# Fitting a minibinder to the loops of PlyC

The surface this binder covers is made mostly of loops, where a phenylalanine and a tyrosine lie among small residues such as alanine, serine and glycine. Nearby, a strand presents an aspartate and a helix offers hydroxyl groups. The target is the Peptidase C51 domain of the large catalytic subunit of endolysin PlyC, from Streptococcus phage C1.

Target sequence: SGSDRVAANLANAQAQVGKYIGDGQCYAWVGWWSARVCGYSISYSTGDPMLPLIGDGMNAHSIHLGWDWSIANTGIVNYPVGTVGRKEDLRVGAIWCATAFSGAPFYTGQYGHTGIIESWSDTTVTVLEQNILGSPVIRSTYDLNTFLSTLTGLITFK

The 67-residue starting binder: MEVEFTPLARKILREAREEFGPDIRLEAGEVVIDSDSGRPYLRVTLIFADGRRQPALLPVRLRPRRR

Every structure and outcome here is a computed prediction, untested by experiment. Each variant edits the running best, which at first is the starting binder.

## 1. What do new rings on the binder's strands do?

The edits are tyrosine 41 to histidine and glutamine 54 to phenylalanine. Tyr41, on the third strand, rests against target Ala104, while Gln54, on the fourth, hydrogen-bonds to the backbone of target Ala100.

Predicted binding is far weaker, and the binder cannot be placed reliably. Phenylalanine cannot supply the glutamine's hydrogen bond, though either edit could be responsible.

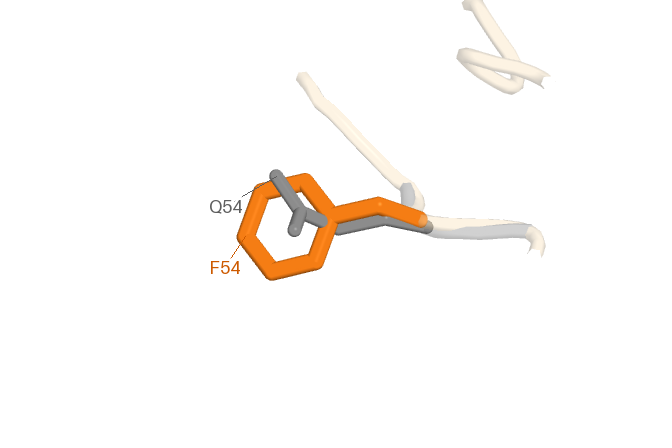
Glutamine 54 to phenylalanine, old side chain gray and new orange, with no target residue (blue in other close-ups) near enough to draw. Only one of the repeated predictions is pictured each time, with dashes for its possible hydrogen bonds; only those that persist from model to model count as bonds in the text.

## 2. How does the fourth strand take two adjacent edits?

This variant changes glutamine 54 to aspartate and proline 55 to leucine. Gln54 meets target Ala100, and Pro55 lies against target Thr99, bonding to it through the binder's backbone.

The pair is computed to be highly unfavorable, leaving no trustworthy contacts. Losing proline's rigidity may loosen the strand, or the added charge may be costly.

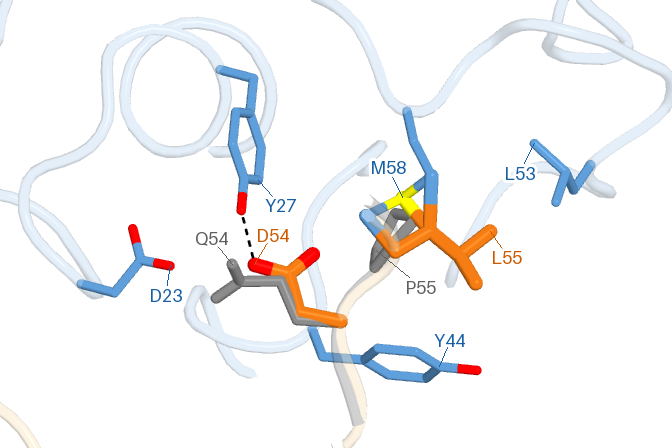
Glutamine 54 to aspartate and proline 55 to leucine, with target Asp23, Tyr27, Tyr44, Leu53 and Met58.

## 3. What if the charges are rearranged?

The edits are glutamate 15 to leucine, alanine 16 to valine, aspartate 36 to arginine and arginine 53 to valine. In the binder's helix, Glu15 hydrogen-bonds to target Tyr107 and Ala16 touches target Phe101. Loop residue Asp36 grazes target Asp143, and strand residue Arg53 leans on target Val81.

Predicted binding is much weaker, with no dependable placement. Losing Glu15's bond is one possible cause among several.

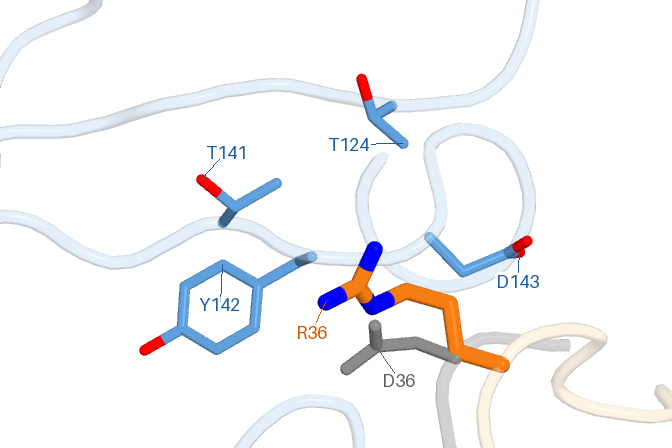
Aspartate 36 to arginine, with target Thr124, Thr141, Tyr142 and Asp143.

## 4. Is there room for more bulk around target Phe101?

Here the edits are alanine 16 to valine, phenylalanine 20 to tryptophan, aspartate 34 to asparagine and glutamine 54 to tyrosine. Ala16 and Phe20 touch target Phe101, and Gln54 bonds to neighboring target Ala100. Asp34 hydrogen-bonds to target Thr146, near the like charge of target Asp143.

The set is computed to be very unfavorable, and the binder's position becomes uncertain. Larger rings may crowd the target loop, outweighing any relief of charge repulsion.

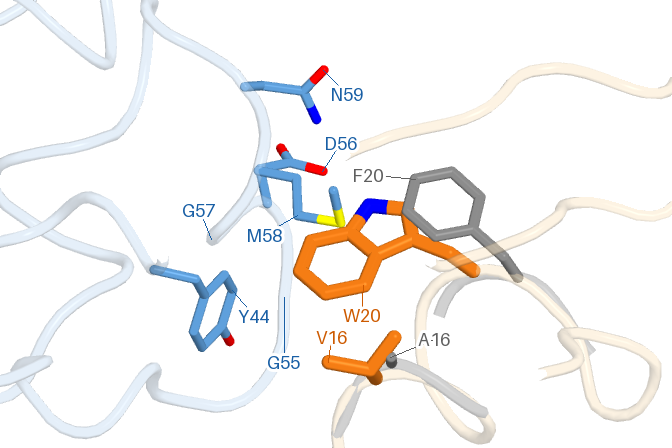
Phenylalanine 20 to tryptophan and alanine 16 to valine, with target Tyr44 and Gly55 through Asn59.

## 5. Does arginine suit the spot beside target Val81?

This variant changes lysine 11 to alanine and threonine 45 to arginine. Lys11, in the helix, only brushes target Tyr107, while Thr45, on the third strand, sits against target Val81.

Far weaker binding is predicted, without a reliable arrangement. A long, charged side chain may fit poorly against the greasy valine, although the lysine's loss could also matter.

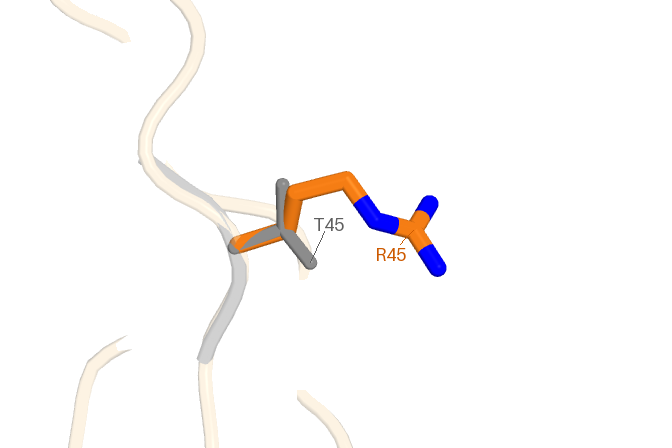
Threonine 45 to arginine, with no target residue near enough to draw.

## 6. What do two greasier side chains do?

The edits are alanine 16 to valine, against target Phe101, and aspartate 36 to leucine, at the fringe of target Asp143.

Predicted binding is stronger, and this becomes the running best. Val16 still meets Phe101, and Leu36 lies against target Tyr142 and Asp143. Binder Arg43 gains a hydrogen bond to the backbone of target Thr83, while Gln54 keeps its bond to target Ala100 but loses its close fit there.

Leucine plausibly replaces repulsion between acids with useful nonpolar contact, though neither edit is isolated. Valine, also present in variants 3 and 4, is evidently tolerable.

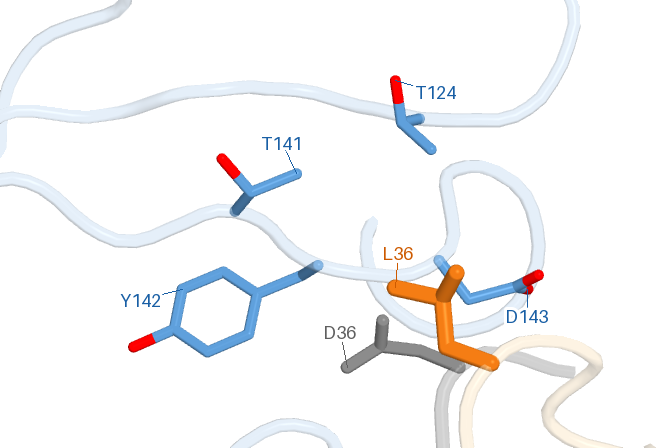
Aspartate 36 to leucine, with target Thr124, Thr141, Tyr142 and Asp143.

## 7. How does a shorter polar residue fare at 54?

This variant changes proline 7 to aspartate and glutamine 54 to serine. Pro7, in the helix, has no lasting target contact, and Gln54 bonds to target Ala100.

Predicted binding is essentially unchanged, so neither edit is kept. Ser54 hydrogen-bonds to target Thr99 instead. Binder Phe20 reaches target Pro49 and Met50, and binder Phe48 also meets Met50, but Asp34 and Arg53 lose close contact with target Thr146 and Val81. The gains and losses may cancel.

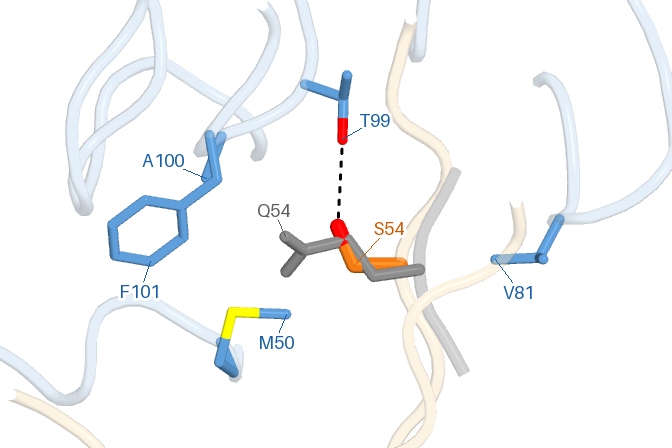
Glutamine 54 to serine, with target Met50, Val81, Thr99, Ala100 and Phe101.

## 8. Does it matter where the hydroxyls sit?

The edits are phenylalanine 20 to tyrosine, isoleucine 24 to valine, serine 35 to alanine and tyrosine 41 to phenylalanine. Phe20 touches target Phe101, and Tyr41 target Ala104. In the binder's loops, Ser35 bonds to target Asp143 through both side chain and backbone, while Ile24 has no regular partner.

The combination is computed to be favorable and is carried forward. Tyr20 stays on Phe101, Val24 remains uninvolved, and Ala35 keeps the backbone bond. Phe41 touches target Gly103 as well as Ala104, so a less polar ring may suit these small residues, though the credit cannot be divided.

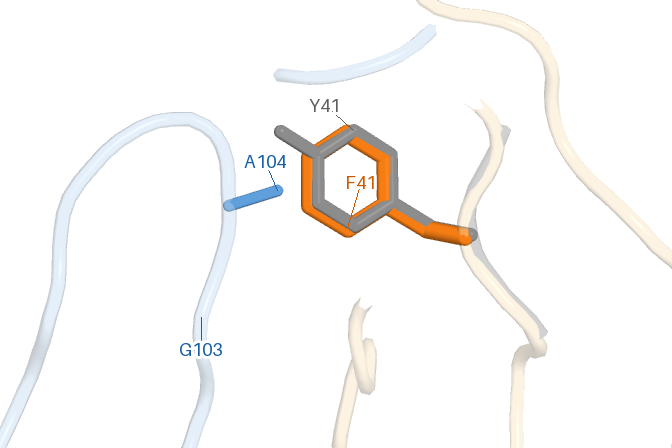
Tyrosine 41 to phenylalanine, with target Gly103 and Ala104.

## 9. What happens when two leucines are replaced?

This variant changes leucine 36 to lysine and leucine 57 to tyrosine. Leu36 covers target Tyr142 and Asp143. Leu57, on the fourth strand, nestles against target Ala104, Ser149 and Thr150, and its backbone bonds to target Ser102 and Gly103.

Binding is predicted to be far weaker, and no clear placement emerges. Although lysine might pair with Asp143, it sacrifices leucine's branched surface, and tyrosine may be too large to preserve the backbone bonds.

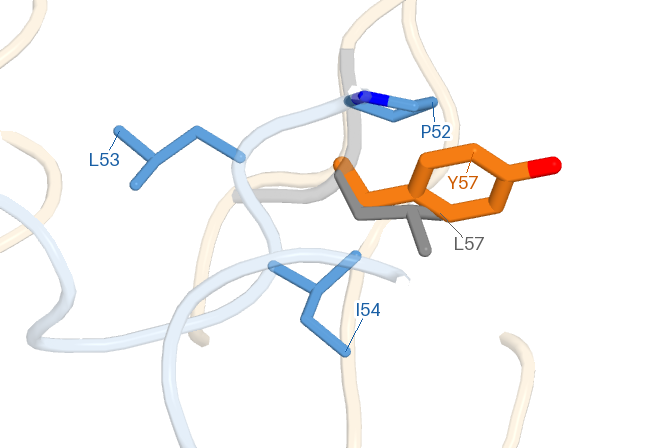
Leucine 57 to tyrosine, with target Pro52, Leu53 and Ile54.

## 10. What does serine 54 do in different company?

The edits are alanine 28 to leucine and glutamine 54 to serine. Ala28, on the second strand, makes no consistent target contact, and Gln54 still bonds to target Ala100.

Stronger binding is predicted, and both edits join the running best. Ser54 bonds to target Thr99, and binder Pro55 gains contact with target Val81. Leu28 stays off the interface. Since serine brings no net gain in variant 7, leucine may help through the binder's own fold, but those variants differ elsewhere too.

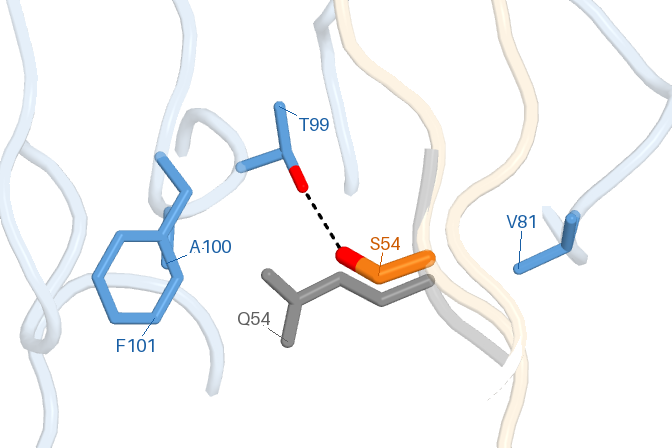
Glutamine 54 to serine, with target Val81, Thr99, Ala100 and Phe101.

## 11. How does the interface respond to several arginines?

The edits are leucine 8 to arginine, lysine 11 to alanine, leucine 36 to arginine and threonine 45 to arginine. Leu8 has no stable target contact, Lys11 skims target Tyr107, and Thr45 meets target Val81. Leu36 now spans target Thr124, Thr141, Tyr142 and Asp143.

This is computed to be highly unfavorable, with no credible interface. It repeats both edits of variant 5, which may be explanation enough. Still, every variant with a positive charge at 36 has fared badly, despite the nearby target acid.

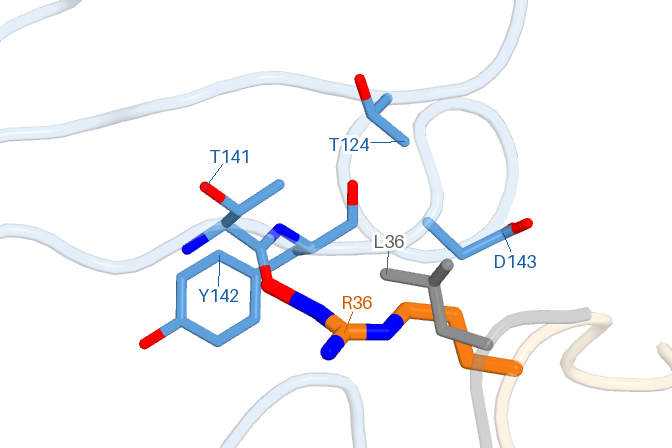
Leucine 36 to arginine, with target Thr124, Thr141, Tyr142 and Asp143.

## 12. Can the central contacts grow larger?

This variant changes valine 16 to leucine, phenylalanine 41 to tryptophan, arginine 43 to asparagine and alanine 56 to leucine. Val16, Phe41 and Ala56 touch target Phe101, Ala104 and Ser102, respectively. Arg43 hydrogen-bonds to target Ser149.

Predicted binding is much weaker, and the complex is too uncertain to read. Three larger side chains may overcrowd one loop, and asparagine may lack arginine's reach.

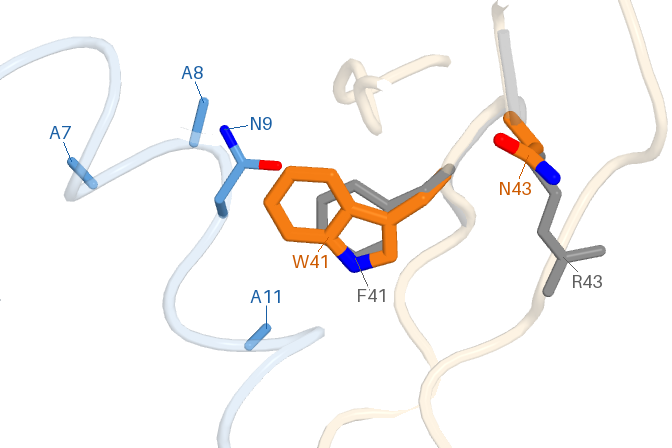
Phenylalanine 41 to tryptophan and arginine 43 to asparagine, with target Ala7, Ala8, Asn9 and Ala11.

## 13. Do edits outside the interface matter?

The edits are alanine 9 to serine in the helix, plus serine 37 to threonine and alanine 49 to proline in loops. None of the old residues consistently touches the target.

The trio is computed to be favorable and is kept. The new residues also lack lasting contacts, but binder Ile12 now meets target Ser102 and Pro59 meets target Gly103, while Leu36 leaves target Thr124. Contacts at the edited sites do not explain the gain; proline may stiffen its loop.

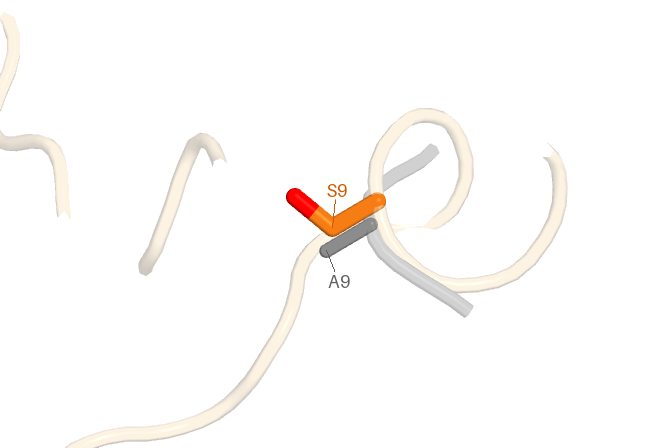
Alanine 9 to serine, with no target residue near enough to draw.

## 14. What do polar rings and a serine bring?

The edits are leucine 8 to serine, lysine 11 to tyrosine, alanine 35 to histidine and phenylalanine 41 to tyrosine. By now Leu8 rests on target Tyr107, and Lys11 hydrogen-bonds to it. Ala35's backbone bonds to target Asp143, and Phe41 touches target Ala104.

Predicted binding is weaker, so the running best stands. Ser8 loses Tyr107 and Tyr11 only grazes it, while His35 and Tyr41 retain their partners. The new contacts of Ile12 and Pro59 disappear, although others form with target Gln110, Thr124 and Ser149. A looser hold on Tyr107 is a likely cause.

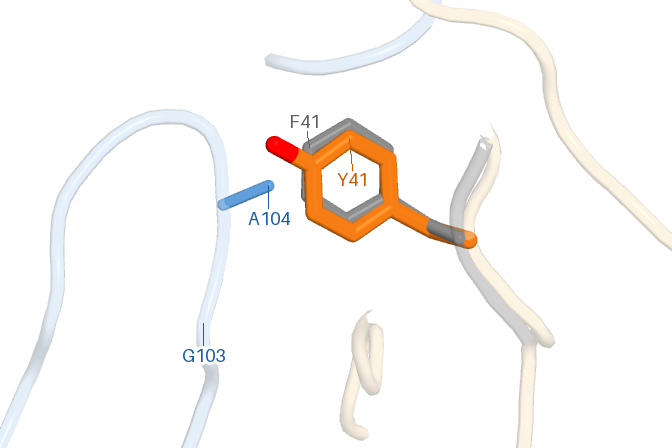
Phenylalanine 41 to tyrosine, with target Gly103 and Ala104.

## What does this target want?

The best design overall is variant 13, which also carries the edits of variants 6, 8 and 10. Its interface is confidently modelled, and its predicted binding is far stronger than the starting binder's.

Final sequence: MEVEFTPLSRKILREVREEYGPDVRLELGEVVIDALTGRPFLRVTLIFPDGRRSPALLPVRLRPRRR

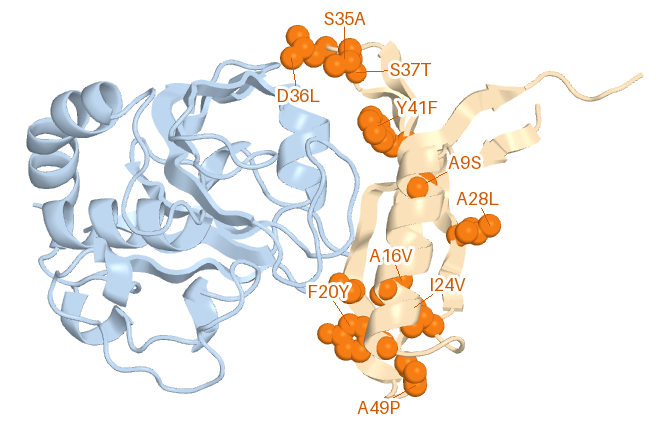
The final complex, target pale blue and binder pale orange, with side chains that differ from the start as orange spheres.

The predictions favor holding the target loop from Thr99 to Tyr107 with both helix and strands. On the binder's helix, Leu8, Ile12, Val16 and Tyr20 offer nonpolar surface to target Phe101 and Tyr107, while Lys11 and Glu15 hydrogen-bond to that tyrosine. On the strands, small polar Ser54 and the backbones of Pro55 and Leu57 supply hydrogen bonds, with compact Ala56 against target Ser102 and Phe41 against target Ala104. Beside target Asp143, the favored arrangement is leucine at binder position 36, with backbone bonds from 35 and 36.

The predictions disfavor positive charge at binder positions 36 and 45, aromatic rings at 54 and 57, tryptophan at 20 and 41, and replacing Pro55. Each warning comes from edits made in combination, so each is a lead rather than a rule.